Q: The target is the flagellar protein FliL: MTKKSLFAGLLLIISQIFSPAIHAEEEVAPQMGYFTLAPDLTTNFVTTGKKLGYIQIRVDILVADNRDLPQLERHNPQIRNALVEVLGQQPEQRIKSLAGREEIRKECLTAINELLLAETGKTLAVDLLFTKYIYQ

The starting minibinder is: MIEKLMKMIKKAKTEKEFKALQKMIKKLLKEYENGGDDDMDTENIIRMLKFALLNVEKQIESLRKAKAKKAQ

Here is the predicted structure of the unmutated complex.
């Protein structure tokens, strides 16, 4: 049995499997992914005193389809700006409370998805995690 | 742990492999949710486990649909 004969048999078998030309073939479920916003985001917030507060965050954005990660990377500057804007609107008490952090996380997720919808046509972010959240 | 889990999900190809991952993820979720810790690291682990569970369950459903189509 020659290698060409084996190859020809294999090709015929493969073409038989693909013969239906199912355009709506079984959907291969996409693999999930996450995007880490780098570098960490640092910004100021207003305190009750005369000094500005500082907050440093690290953000992971979860996507259902890892093929969308390049879109997040492409829009990194706009994503960062949206997060700075959300944080800049927050009073000190919200930033420093556990309940406030969760509210801010949800607002960040909404802001990112509004941006991604406008830029890409889809709300690509499934969830957003703070993996660092340090204030002083 | 989460990185190892994500690698295992990436490598899995069969329904049996995804079902084993599903059982492991559900067990881990139960342990972390029952642990009573409410720090940020625990919250993130739980969110990542729930996210991984959803992905694994989608993979199982996709494989079942493909199997049902071929059986027709």

A: All structures and outcomes here are computed, not measured by experiment.

Q: Binder Lys10, in helix 1, grazes target Gln31. Before I order Lys10→Leu, does it hurt binding?

A: No, it is predicted to help, and this becomes the template for further edits. Leu10 rests against target Gln31, while binder Ile9 and Asn55 gain hydrogen bonds to that residue. Leucine probably helps seat this target loop.

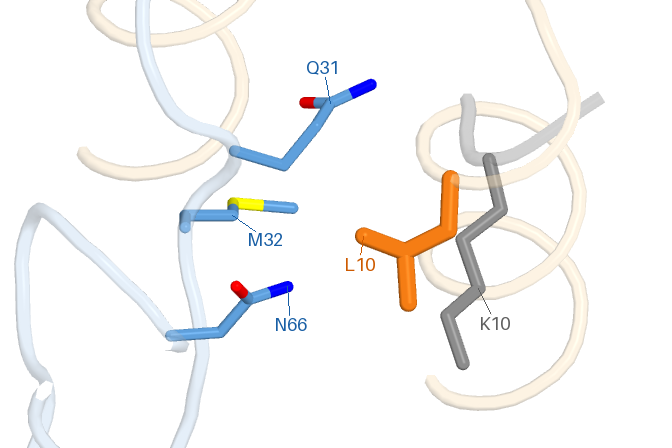
Lys10→Leu, with the old side chain gray, the new one orange, and target Gln31, Met32 and Asn66 blue. These views use one predicted model apiece and draw its polar contacts as dashes; the text counts only contacts that most of the models share.

Q: In binder helix 3, Met40 lies against target Arg101 and Phe130 through Tyr133. Glu43 forms a salt bridge with target Arg101, and Arg47 with target Glu102 and Asp127. Should we expect improvement from Met40→Asp, Glu43→Lys and Arg47→Lys?

A: No, expect a steep decline. Asp40 pairs with target Arg101 but leaves the strand, and neither lysine keeps a salt bridge. Any of these losses could contribute.

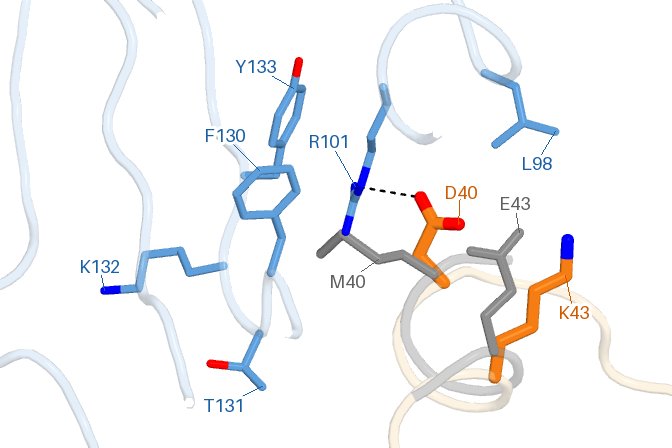
Met40→Asp and Glu43→Lys, with target Arg101 and Phe130 through Tyr133.

Q: Binder Asn55 hydrogen-bonds to target Gln31 and Met32, Lys58 meets target Ala29, and Lys70 brushes target Glu26. Evaluate Asn55→Trp, Lys58→Val and Lys70→Asn: better, worse or equivalent?

A: A far worse binder, as modelled. Trp55 contacts target Phe18, Gln31 and Met32 without those hydrogen bonds, and the binder shifts. Bulk may be a poor substitute for polar pairing, though the edits aren't separated.

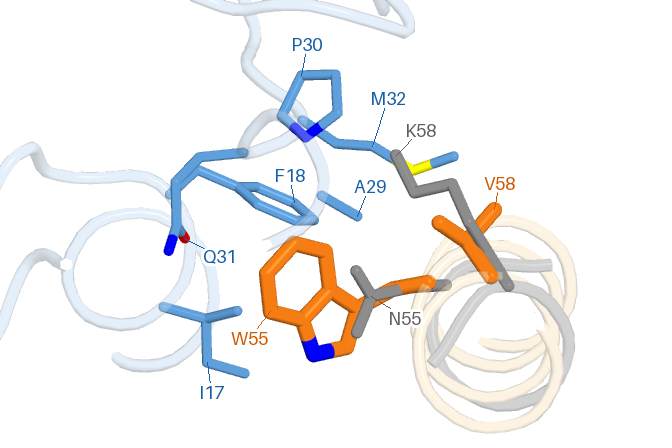
Asn55→Trp and Lys58→Val, with target Phe18 and Ala29 through Met32, the old binder overlaid on the new pose.

Q: Binder Asn44 hydrogen-bonds to target Phe130's backbone, Arg47 has its salt bridges, and Phe51 nestles among target Met32, Leu62, Val63 and Val126. Is Asn44→Phe with Arg47→Leu and Phe51→Ile better than the template, worse or the same?

A: Much worse in prediction. No reliable bound arrangement emerges, so there are no new contacts to interpret.

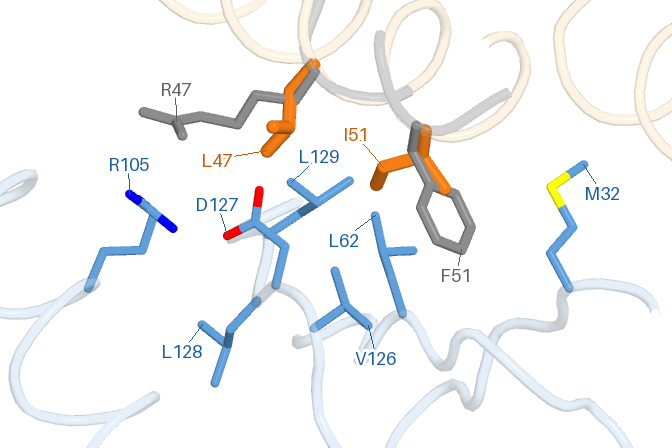
Phe51→Ile and Arg47→Leu overlaid on the earlier pose, with target Met32, Leu62, Val126 and Asp127.

Q: Binder Phe18, in helix 2, just reaches target Gln31. After Phe18→Leu, does binding go down?

A: Yes, predicted binding falls. Leu18 has no lasting contact, the pose moves, and binder Ile9 loses its hold on target Gln31 and Met32. The ring may support that region indirectly.

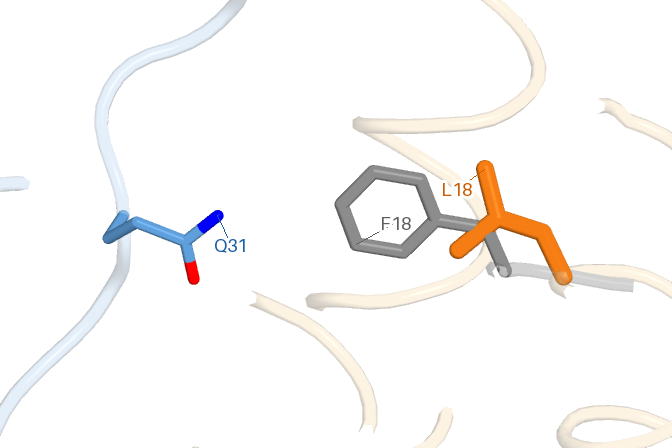
Phe18→Leu, with target Gln31.

Q: Binder Met6, in helix 1, leans on target Met32. Does Met6→Tyr make a weaker or stronger partner?

A: Neither, by prediction, so the template stays. Tyr6 additionally reaches target Tyr34, but losses elsewhere, including binder Asn55's bond to target Gln31, may offset that.

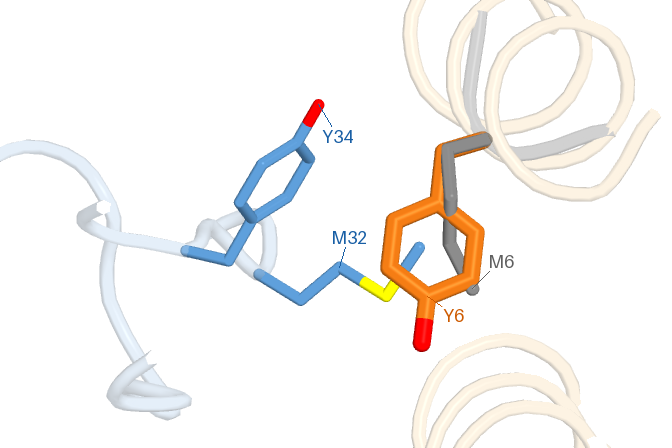
Met6→Tyr, with target Met32 and Tyr34, the old binder overlaid on the new pose.

Q: Binder Arg47 bridges target Glu102 and Asp127 and lies along Arg105 and Leu129. Before I order Arg47→Leu alone, does it hurt?

A: Yes, predicted binding suffers badly, and the binder cannot be placed with confidence. Lysine also lost those bridges, suggesting that arginine's reach and forked, charged tip both matter.

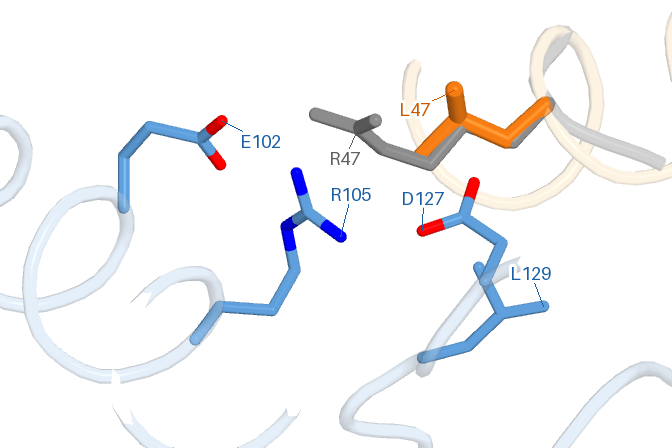
Arg47→Leu overlaid on the earlier pose, with target Glu102, Arg105, Asp127 and Leu129.

Q: Binder Met6 touches target Met32, Met40 spans target Arg101 and the Phe130 strand, and Ser62 bonds to target Ala29's backbone. Would Met6→Tyr, Met40→Leu and Ser62→Ala improve the binder?

A: Yes, improvement is expected, and all three enter the template. On the target, Tyr6 finds Met32 and Tyr34, Leu40 keeps only Arg101, and Ala62 meets Val28. The pose shifts, bringing binder Met1 against target Lys4, Phe7 and Ala8. That added surface may help, but no single edit earns the credit.

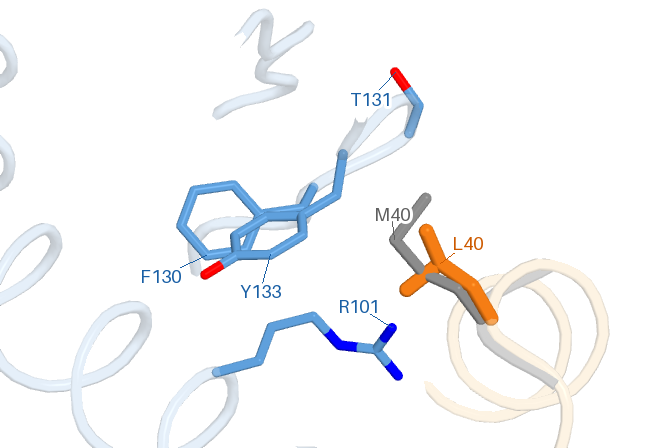
Met40→Leu, with target Arg101 and Phe130, the old binder overlaid on the new pose.

Q: Binder Lys70 has no stable target contact. How does Lys70→Ala rate: better, worse or equivalent?

A: Worse, as computed. Ala70 makes no contact either, yet the binder moves and its Met1 leaves the target. Local contacts don't explain this.

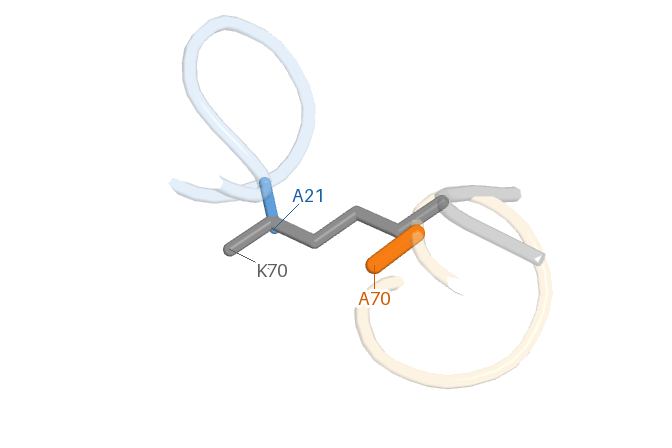
Lys70→Ala, with target Ala21, the old binder overlaid on the new pose.

Q: Binder Leu40 rests on target Arg101. How does Leu40→Lys compare with the template?

A: It is predicted to be far worse. Lys40 touches target Leu98 and Arg101, but binder Glu43 loses its salt bridge. A positive charge beside that arginine is probably unwelcome.

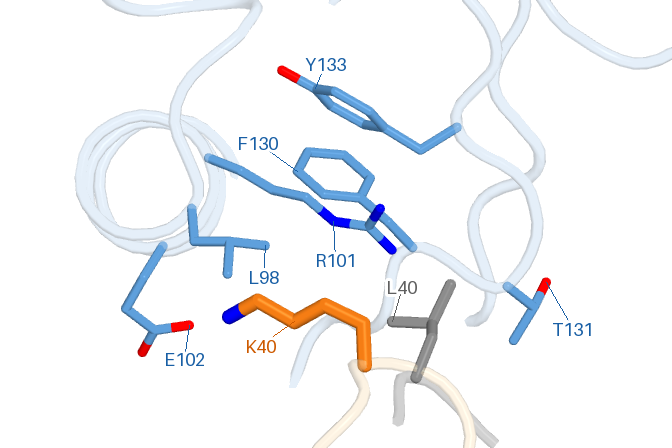
Leu40→Lys, with target Leu98, Arg101 and Phe130.

Q: Binder Ile9 holds target Gln31 and Met32, loop residue Gly35 skims target Lys3, and Glu43 pairs with target Arg101. Does binding drop after Ile9→Val, Gly35→Ala and Glu43→Leu?

A: Yes, modelled binding drops. Val9 keeps target Met32 but loses the backbone bond to Gln31, and Leu43 cannot form a salt bridge. Either loss, or the accompanying change of pose, may be responsible.

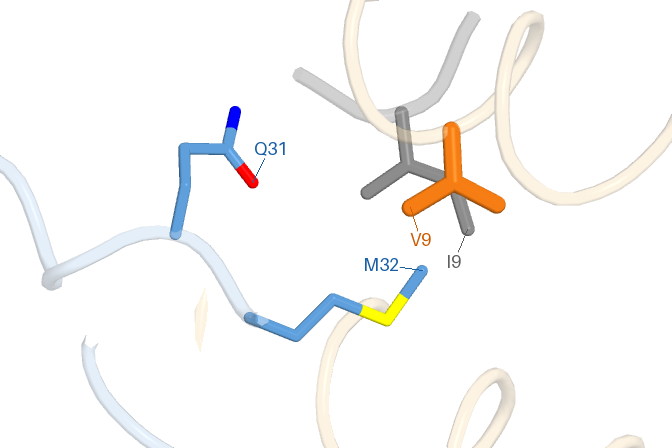
Ile9→Val, with target Gln31 and Met32.

Q: Binder Leu5 grazes target Leu11, Leu28 contacts target Phe7 and Leu10, and Asn44 bonds to target Phe130. Do Leu5→Trp, Leu28→Val and Asn44→Gln give a weaker or stronger partner?

A: Much weaker, the prediction suggests. Gln44 keeps the bond and adds target Leu129, but Trp5 and Val28 make no steady contact and the pose changes. A poorer fit against the target's N-terminal helix is a plausible cause.

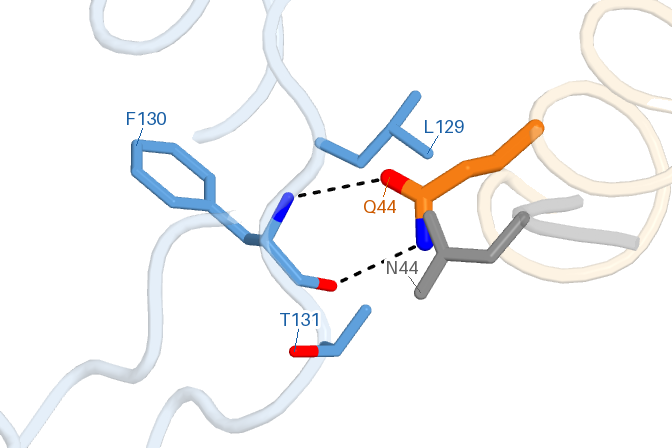
Asn44→Gln, with target Leu129, Phe130 and Thr131.

Q: Binder Lys4 brushes target Leu11, Met8 covers target Ile14, Ser15 and Phe18, and Phe51 occupies its hydrophobic patch. Before I order Lys4→Ile, Met8→Trp and Phe51→Met, do they hurt?

A: Yes, binding is expected to suffer. Ile4 and Trp8 don't engage the target, and Met51 keeps the patch except for target Val63. Reduced nonpolar contact at either site could explain it.

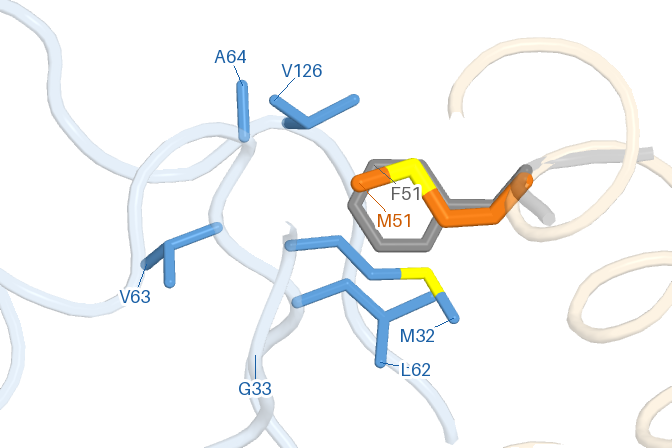
Phe51→Met, with target Met32, Leu62, Val63 and Val126.

Q: Binder Met24, in helix 2, contacts target Phe7, Leu10, Leu11 and Ile14. In helix 3, Ala52 scarcely reaches target Met32, and Arg64 has no steady partner. Should Met24→Ile, Ala52→Met and Arg64→Lys bring improvement?

A: Yes, a gain is expected, and this becomes the template. Ile24 keeps only target Leu10 and Lys64 stays free, but binder Met52 and Leu10 close on target Met32. Binder Lys58 also bonds to the target backbone at Pro30 and Ala64. A snugger grip on the loop may underlie the combined gain.

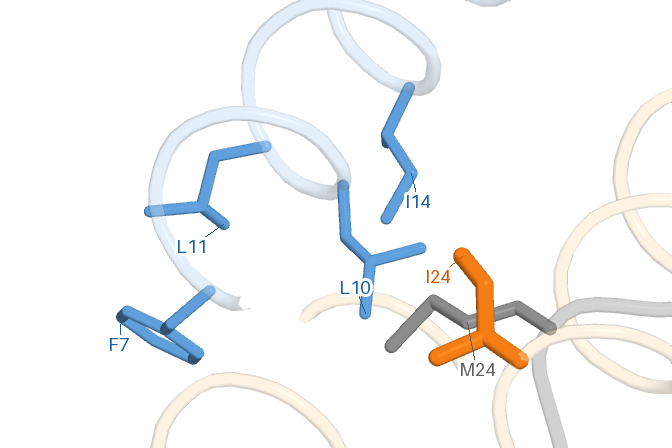
Met24→Ile, with target Phe7, Leu10, Leu11 and Ile14.

Q: Binder Phe18 now touches target Val28, Leu40 meets target Arg101 and Phe130, and Lys58 has those backbone bonds. Evaluate Phe18→Tyr, Leu40→Val and Lys58→Arg.

A: A worse binder, by prediction. Tyr18 bonds to target Gln31, but Val40 loses target Phe130 and Arg58 loses the bond to target Pro30. Binder Glu43's salt bridge also goes, so the losses seem to outweigh the gains.

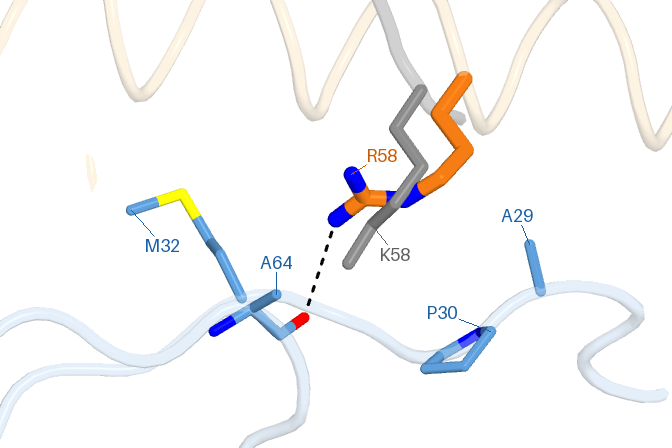
Lys58→Arg, with target Ala29, Pro30, Met32 and Ala64.

Q: Binder Glu3 lightly touches target Tyr34. Is Glu3→Val better than the template, worse or the same?

A: About the same in prediction, and it isn't kept. Val3 has no stable contact, suggesting a peripheral position. Binder Lys58's backbone bonds also disappear, so they may be dispensable.

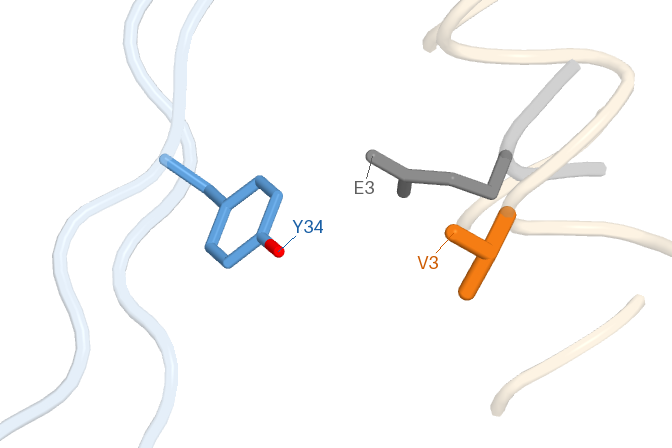
Glu3→Val, with target Tyr34.

Q: Binder Tyr6 lies on target Met32 and Tyr34, loop residue Lys13 skims target Glu26 and Val28, and Leu40 meets target Arg101 and Phe130. Does binding fall after Tyr6→His, Lys13→Asn and Leu40→Glu?

A: Yes, computed binding falls sharply. His6 keeps only target Tyr34, and Asn13 disengages. Glu40 pairs with target Arg101, but binder Glu43 loses that partner and Arg47 loses target Asp127. The new acid may disrupt the existing charge network, though this trial doesn't isolate it.

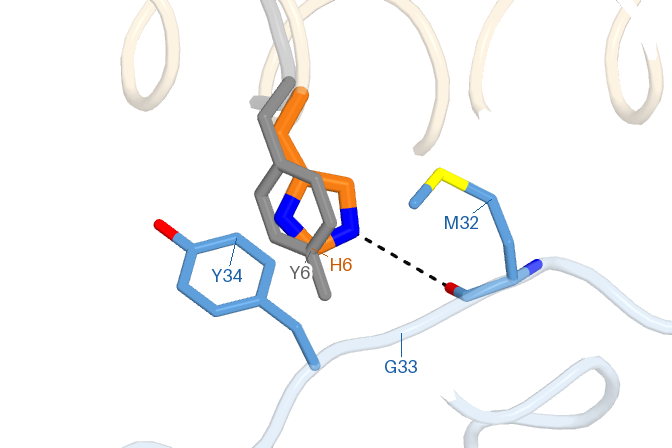
Tyr6→His, with target Met32, Gly33 and Tyr34.

Q: Binder Ile9 touches target Met32 and bonds through its backbone to target Gln31. Is the Ile9→Trp variant a weaker or stronger partner?

A: Far weaker, as modelled. Trp9 touches both residues but loses the bond, and binder Leu10 loses contact with both. The large ring probably crowds the loop.

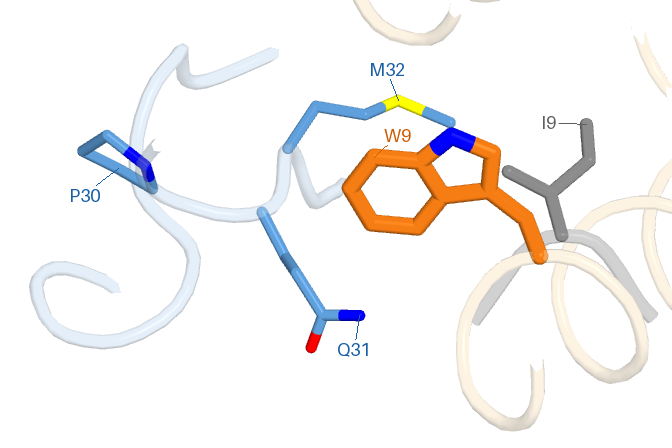
Ile9→Trp, with target Pro30, Gln31 and Met32.

Q: Which design is best overall?

A: The one carrying Met6→Tyr, Lys10→Leu, Met24→Ile, Met40→Leu, Ala52→Met, Ser62→Ala and Arg64→Lys. It is predicted to be far better than the start, with a confidently modelled interface.

Its sequence is: MIEKLYKMILKAKTEKEFKALQKIIKKLLKEYENGGDDDLDTENIIRMLKFMLLNVEKQIEALKKAKAKKAQ

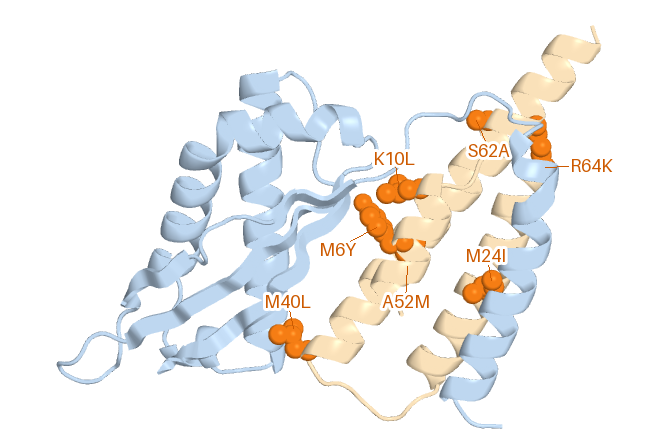
The final complex, with the target pale blue, the binder pale orange, and side chains changed from the start as orange spheres.

Q: What does this target want from a binder?

A: The predictions favor surrounding target Gln31 and Met32 with binder Ile9, Leu10, Met52 and tyrosine or methionine at 6, with Asn55 supplying hydrogen bonds. Binder Phe51 covers the adjoining hydrophobic strands, while nonpolar residues such as Met1 and Met8 meet the target's N-terminal helix.

At the charged patch, they favor binder Arg47 against target Glu102 and Asp127, Glu43 against target Arg101, and an amide at 44 for target Phe130's backbone. Binder position 40 appears to suit leucine or methionine.

They argue most directly against leucine at binder position 47 or 18, lysine at 40 and tryptophan at 9. Acids at 40 and tryptophans at 5, 8 and 55 also look unpromising, though those appear only alongside other edits.